# Nanobody substitutions at the interface with a DUF1508 protein

The target is a DUF1508 domain-containing protein from Bacteroidota: MGLFIITKRTNGDYQFNLKAANGQIILTSEGYSTKNSCHRGIQSVIENSQIDSQFDRKTSTNGFYYFILKARNGEIIGVSQMYASEAGRENGIYSVKINAIQSQIADKS

The starting nanobody, numbered sequentially rather than by an antibody scheme, is: EVQLVESGGGLVQPGGSLRLSCAASGFTFSHDFMHWVRQAPGKGLEWIGRIWGSWLIDYAPSLKSLVTISRDNSKNTLYLQMNSLRAEDTATYYCVREELRSSSKEDNHWGQGTTVTVSS

Backbone model:
């Protein structure tokens, strides 16, 4: 079961991370100016994580792998951790898909 | 036009500390990944780390205890703090912008670099 953790950052923004059952942070959001927009971002992750084409697969400058999850309007709604291999990145995408749909929200703001 | 200008390099003794700066212009600084990358003489490129927003910071595992990446959005400036410097940290250090917007073709932009020499 996945866990969305909401934190209020020092700049005043609300920001969420998605944690997998093993405790790893598998997706990091940008900042949101209100708690309501942060919750809408969480819902957007739940919806868009079920559509494979919304995952944008990337390689960093030095050959590490990561992915970005996008909303239908093209906005970035989450950024993954770095992976050492393409296979690791694909496992990370799968982890987001299964953890987002069976998740709880912990509001620590 | 996108411009990235690194500064703060120079000669430093082993065990010393140094902070590098990267002045950025021509894009919305807070929306993209910013990276630090280095190249030792005669060696390939080595990725140091990246930052996105104020809270997503990743480091190369071998360097994460030795470096800190930060940013000042009011000055459009990226920083690399390096501590406990060793001879193997001698390199040219580059900041790199990676554009993440979904509607744009991804292009990396590189600064010209600043050179750090760690020597007795």
């Amino acid at each position: 079961m996945g866990l969305f953790i909401i934190t209020k950052r020092t700049n005043g923004d609300y920001q969420f991370n998605l944690k997998a059952a093993n405790g790893q942070i598998i997706l990091t959001s940008e900042g949101y100016s209100t708690k309501n927009s942060c919750h809408r971002g969480i819902q957007s992750v739940i919806e868009n994580s079920q559509i494979d084409s919304q995952f944008d697969r990337k390689t960093s400058t030095n050959g590490f792998y990561y992915f970005i999850l996008k909303a239908r309007n093209g906005e970035i709604i989450g950024v993954s951790q770095m992976y050492a291999s393409e296979a690791g990145r694909e496992n990370g995408i799968y982890s987001v898909k299964i953890n987002a749909i069976q998740s709880q929200i912990a509001d620590k703001s | 036009e996108v411009q990235l200008v690194e500064s703060g390099g120079g000669l430093v003794q082993p065990g010393g500390s140094l902070r590098l700066s990267c002045a950025a212009s021509g894009f919305t600084f807070s929306h993209d990944f910013m990276h630090w990358v280095r190249q030792a003489p005669g060696k390939g490129l080595e990725w140091i780390g990246r930052i996105w927003g104020s809270w997503l910071i990743d480091y190369a595992p071998s360097l994460k205890s030795l470096v800190t990446i930060s940013r000042d959005n009011s000055k459009n400036t990226l920083y690399l703090q390096m501590n406990s410097l060793r001879a193997e940290d001698t390199a040219t250090y580059y900041c790199v912008r990676e554009e993440l917007r979904s509607s744009s073709k991804e292009d990396n932009h590189w600064g010209q670099g600043t050179t750090v020499t760690v020597s007795s």

All structures and outcomes are computed, not measured, with changes in binding reflecting how a structure prediction model scores each mutant's interface.

## The CDR2 and CDR3 loops

The first mutant, R50I in the binder's CDR2, is predicted to bind worse than the starting design. Binder R50 hydrogen-bonds to the backbone of target S80 and rests against target M82. Isoleucine is much shorter and has no side-chain donor, and the model cannot place this mutant with confidence. The missing hydrogen bond is a plausible cause. The starting design remains the incumbent, the best design so far and the one on which the next substitution is made.

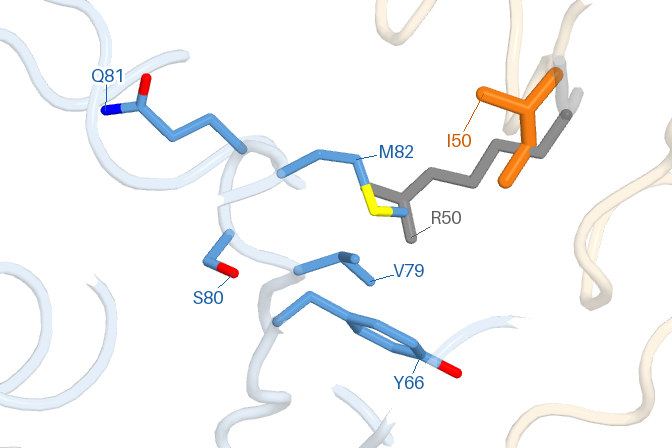
R50I is shown near target Y66, V79, S80, Q81 and M82, with the old side chain gray, the new one orange and the target's residues blue. In every panel, a dashed line is a polar contact in that particular model; the text counts only contacts that most of the models share.

E106Q, in CDR3, leaves the score about level. Neither the glutamate nor the glutamine keeps a steady contact with the target, which probably explains why removing the charge matters so little. The incumbent keeps E106.

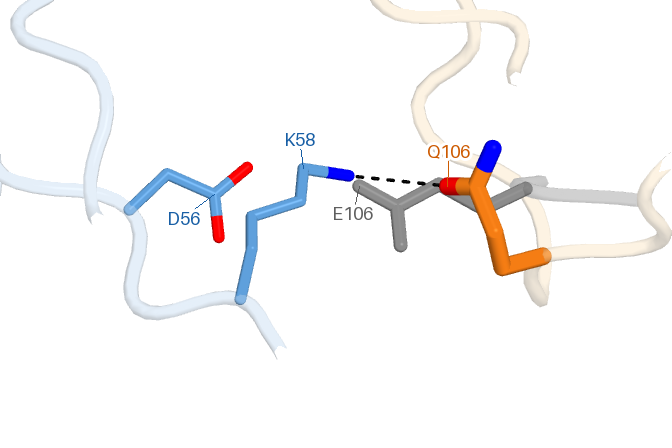
E106Q is shown with target D56 and K58.

R50M is inferior by the score. Methionine is long and flexible and could in principle lie against target M82, but it cannot replace arginine's hydrogen bond to the target S80 backbone. Again no reliable pose emerges, suggesting that a long nonpolar chain is not enough. The binder retains R50.

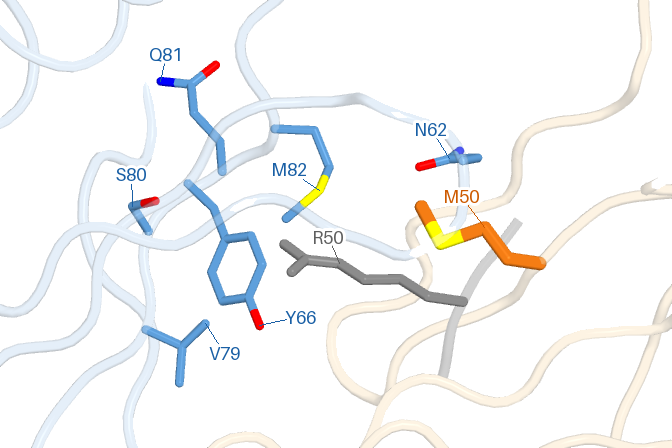
R50M is shown near target Y66, S80 and M82.

The CDR3 substitution L100H is computed to be favorable. Like the leucine, the histidine packs against target I76, and it adds a backbone hydrogen bond with target K70. Elsewhere, binder F33 trades target Y66 for I68, and binder S54 gains a backbone hydrogen bond with target R9, while binder W47 and W55 lose their packing against target N62 and Q15, respectively. The benefit may come from a small resettling of the loops that improves backbone pairing. This mutant becomes the incumbent.

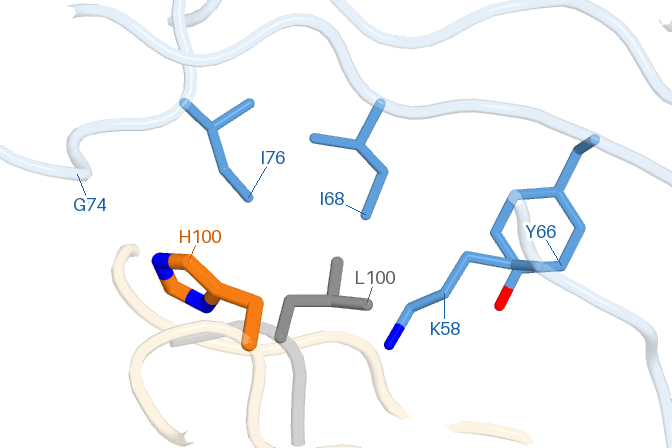
L100H is shown among target K58, Y66, I68, G74 and I76.

With S54D in CDR2, the nanobody is predicted to bind better still. Position 54 keeps its backbone hydrogen bond with target R9, and neighboring binder W55 gains one with target Q15. A negative side chain may suit the vicinity of a positive arginine, although no salt bridge appears, or it may steady the shape of the loop. D54 is carried forward with H100.

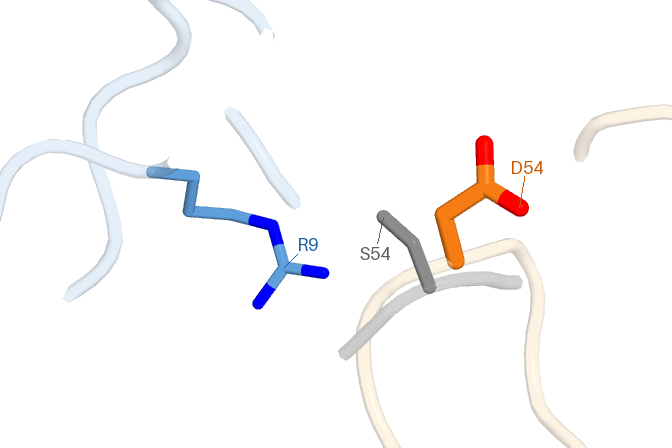
S54D is shown beside target R9.

H100L, which restores the leucine while keeping D54, is inferior by the score. Contact with target I76 survives, but the backbone bond with target K70 disappears. Binder F33 returns from target I68 to Y66, binder W47 leaves target S60, and binder W55 exchanges its hydrogen bond with target Q15 for simple packing. Histidine is thus preferred with either serine or aspartate at position 54, and H100 stays.

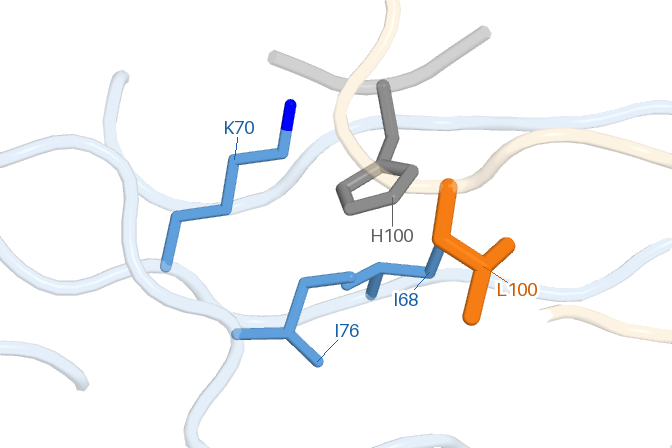
H100L is shown with target I68, K70 and I76.

## Around target Y66, V79 and S80

E98L, in CDR3, is computed to be strongly unfavorable. In the incumbent, E98 forms a salt bridge with target K58 and both hydrogen-bonds to and packs against target Y66. Leucine offers similar bulk but can make neither polar interaction, and the model finds no dependable arrangement for the complex. The carboxylate appears to be what this site needs, and E98 is kept.

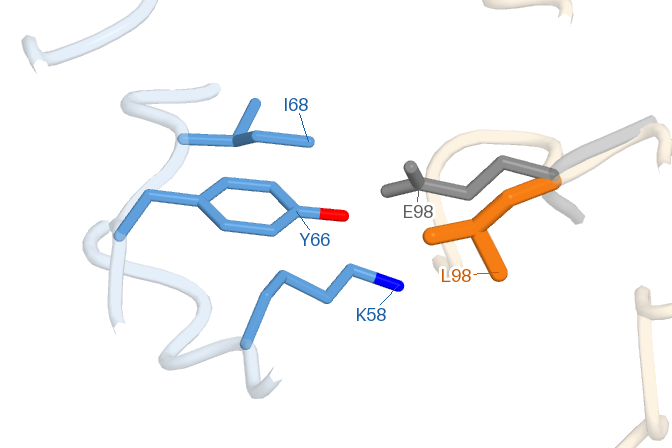
E98L is laid onto the incumbent's pose, with target K58, Y66 and I68.

The CDR2 mutant L56I is predicted to bind worse. Both isomers touch target T28 and V79, so the position's own contacts do not explain the difference. Next door, however, binder W55 loses its backbone hydrogen bond with target Q15. Isoleucine branches closer to the main chain than leucine does, which may nudge the loop out of line. The incumbent stands.

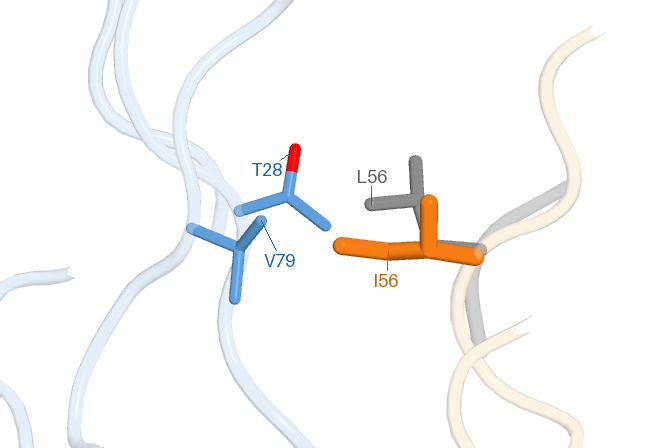
L56I is shown with target T28 and V79.

R50K is far inferior by the score. Lysine preserves the positive charge, yet the mutant has no trustworthy pose in which to look for the old contacts with target S80 and M82. Arginine reaches farther and ends in a flat group with several hydrogen-bond donors, so its geometry probably matters beyond its charge. The substitution is dropped.

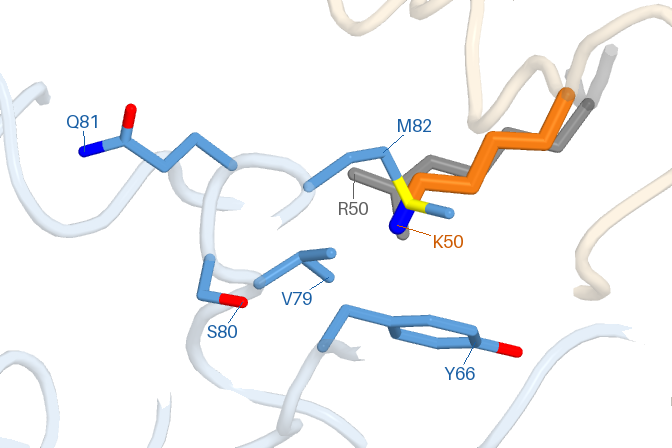
R50K is shown near target Y66, S80 and M82.

R50H, too, is predicted to bind much worse, and its placement on the target is uncertain. Histidine can donate a hydrogen bond, but it is mostly neutral and likely too short to reach the target S80 backbone as arginine does. R50 remains in the incumbent.

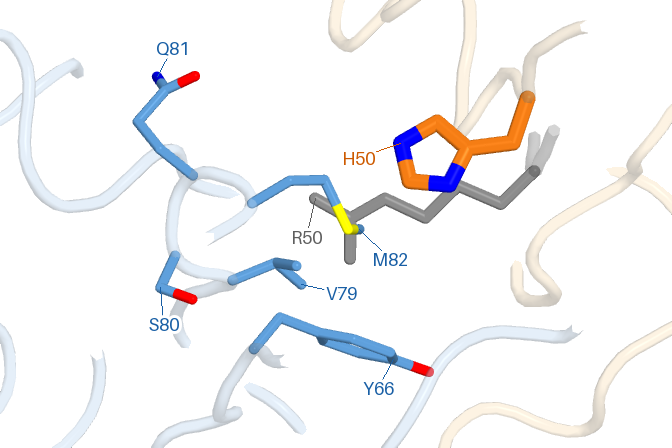
R50H is shown with target Y66 and the stretch from V79 to M82.

L56F is computed to be unfavorable. Phenylalanine keeps the leucine's contacts with target T28 and V79. Binder F33 now touches target I76 and binder R50 touches target Y66, while binder D58 loses target M82. The larger ring may fit less comfortably, which, together with L56I, suggests that shape matters here as well as hydrophobicity. Added contacts need not mean a better fit, and L56 is retained.

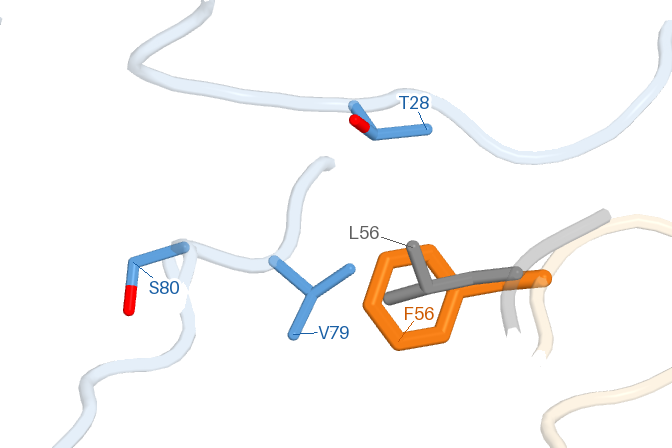
L56F is shown with target T28, V79 and S80.

Predicted binding is far worse for E98M. Methionine is unbranched and about as long as glutamate, but it cannot reproduce the salt bridge to target K58 and is a poor hydrogen-bond partner for target Y66. As with leucine, the model settles on no clear binding mode, again pointing to the carboxylate. The incumbent is unchanged.

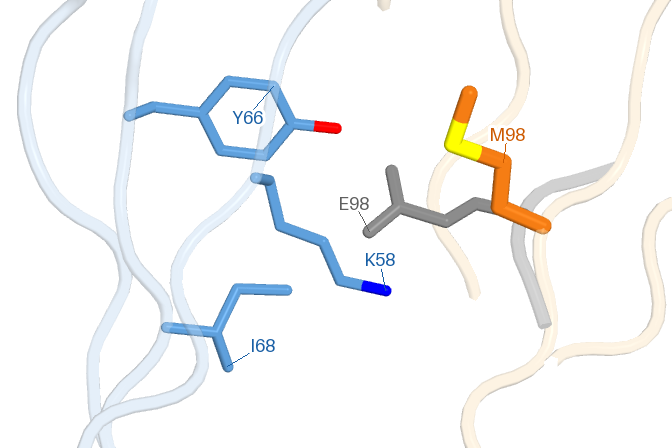
E98M is laid onto the incumbent's pose, beside target K58, Y66 and I68.

## CDR1 and its neighboring loops

F33I, in CDR1, is superior by the score. The phenylalanine lies against target I68 and V79, whereas the isoleucine meets target I76. Nearby, binder H35 gains both a hydrogen bond and packing with target Y66. A reasonable reading is that the smaller side chain still suits this hydrophobic patch while leaving room for H35 to engage the tyrosine. I33 joins D54 and H100 in the new incumbent.

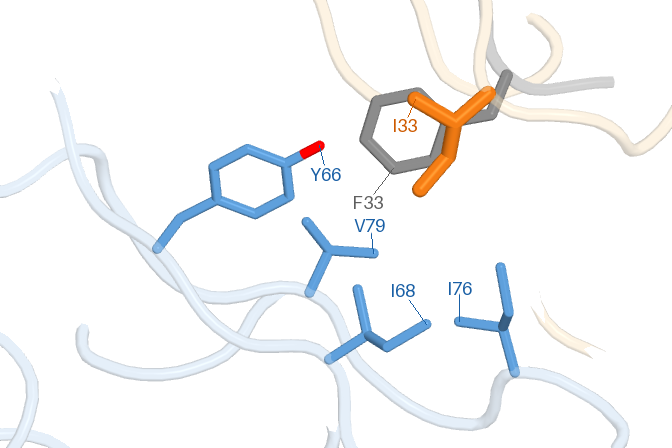
F33I is shown among target Y66, I68, I76 and V79.

K105P, in CDR3, is computed to be roughly neutral. Neither residue makes lasting contact with the target, and the loop seems to tolerate both the lost charge and proline's stiffer backbone. The incumbent keeps K105.

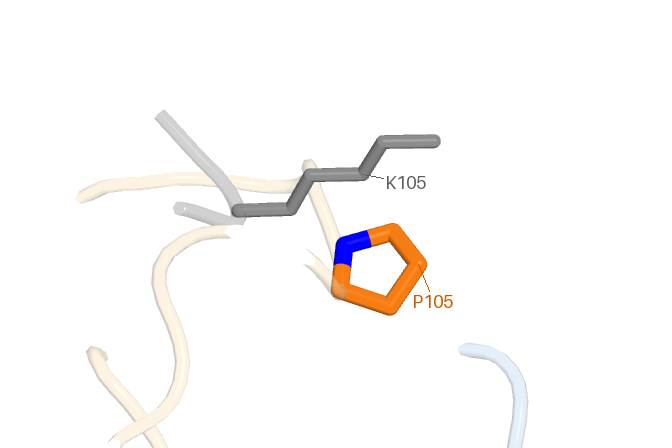
K105P is shown with no target residue close enough to be drawn.

The I33Q mutant is predicted to bind much worse. Glutamine gives up the packing against target I76 and hydrogen-bonds to target Y66, while binder H35 loses its hold on that tyrosine. The pose shifts: binder W52 picks up target Y66 and I68, binder W55 picks up target S29, and binder L45 parts from target T61. A polar amide probably suits the hydrophobic patch poorly and may compete with H35 for its partner. I33 stays.

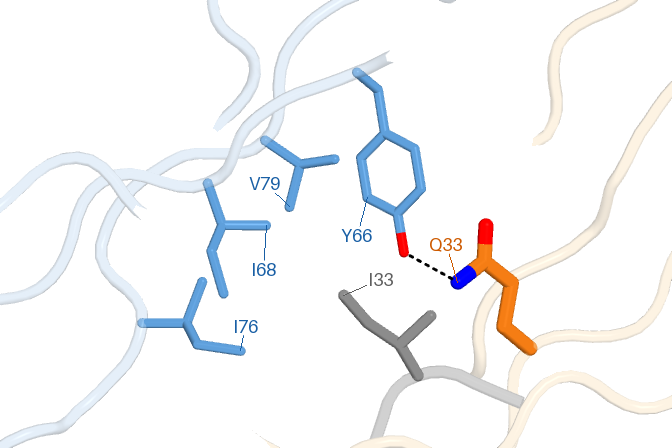
I33Q is shown among target Y66, I68, I76 and V79.

R50V is computed to be highly unfavorable. Valine is small and nonpolar, with no means of replacing the bond to the target S80 backbone and little reach toward target M82. Like the other replacements for binder R50, it leaves the docking in doubt and is not kept.

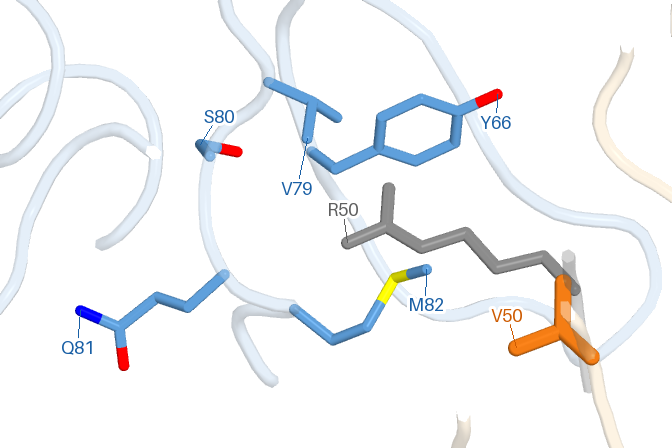
R50V is shown near target Y66, S80 and M82.

By the score, the CDR2 substitution W52S is far inferior. The tryptophan spreads across target S29, E30, I76 and V79, bridging segments that are distant in sequence. Serine can cover little of that surface, which likely explains why the model no longer positions the binder convincingly. W52 is retained.

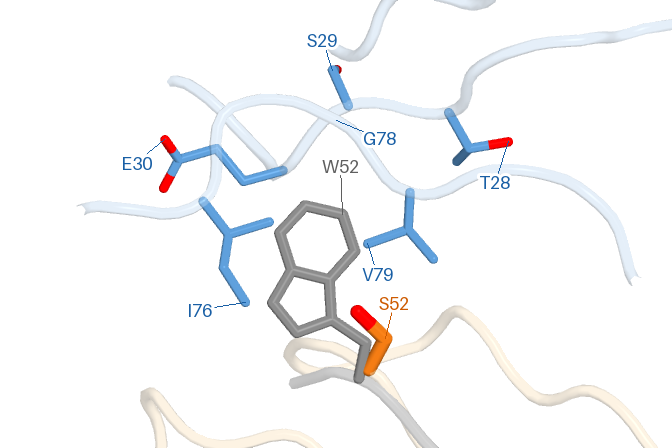
W52S is laid onto the incumbent's pose, with target T28, S29, E30, I76, G78 and V79.

E99N, in CDR3, is predicted to bind better. Both residues make the same backbone hydrogen bond with target K58. Elsewhere, binder I33 gains contact with target I68, and binder E98 stops packing against target Y66. These changes do not clearly explain the gain, though removing a negative charge next to E98 may ease the loop's conformation. N99 is carried forward.

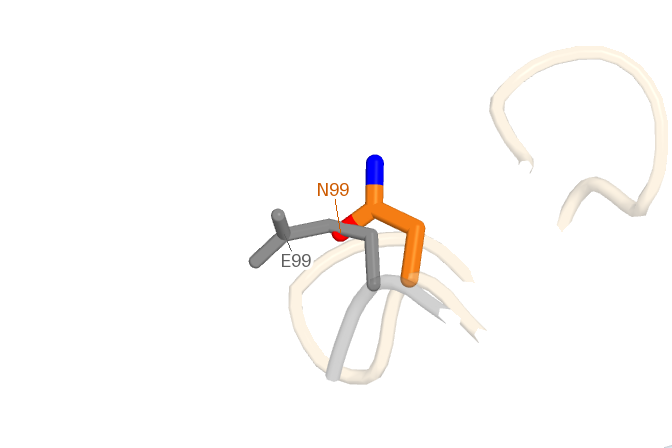
E99N is shown with no target residue near enough to appear.

## The interface as a whole

The best design overall is F33I/S54D/E99N/L100H, which has a confidently modelled interface and is predicted to bind far better than the start: EVQLVESGGGLVQPGGSLRLSCAASGFTFSHDIMHWVRQAPGKGLEWIGRIWGDWLIDYAPSLKSLVTISRDNSKNTLYLQMNSLRAEDTATYYCVRENHRSSSKEDNHWGQGTTVTVSS

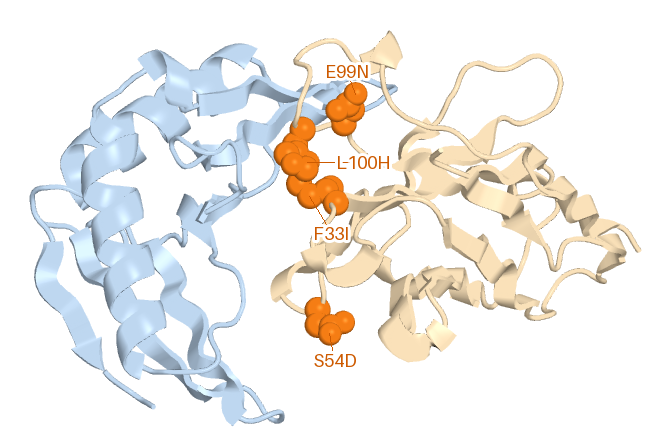
The whole final complex is shown with the target pale blue, the binder pale orange and the side chains that differ from the start as orange spheres.

The predictions favor a binder anchored by R50, W52 and E98. Position 50 calls for arginine, which reaches the target S80 backbone and lies against target Y66 and M82; even lysine does not stand in for it. Position 52 favors a broad aromatic surface over target S29, E30, I76 and V79. Position 98 favors a carboxylate that can pair with target K58 and Y66.

Around these anchors, the predictions favor a compact hydrophobe at binder position 33, where isoleucine ends up against target Y66, I68, I76 and V79, with binder H35 bonded to the tyrosine. Leucine is preferred at 56, facing target T28 and V79. Binder D54, N99 and H100 are also favored, and they make backbone hydrogen bonds with target R9, K58 and K70, respectively, so their side chains may act partly through loop shape. Binder framework residues V37, L45, W47 and W110 gather around target T61, though no substitution tests their importance.

The changes to avoid, as computed, are replacing the binder's R50, cutting W52 down to a small side chain, making position 98 nonpolar, putting a polar amide at 33, and altering the branching or bulk at 56. The substitutions tried at 105 and 106, which have no steady target partners, make little predicted difference.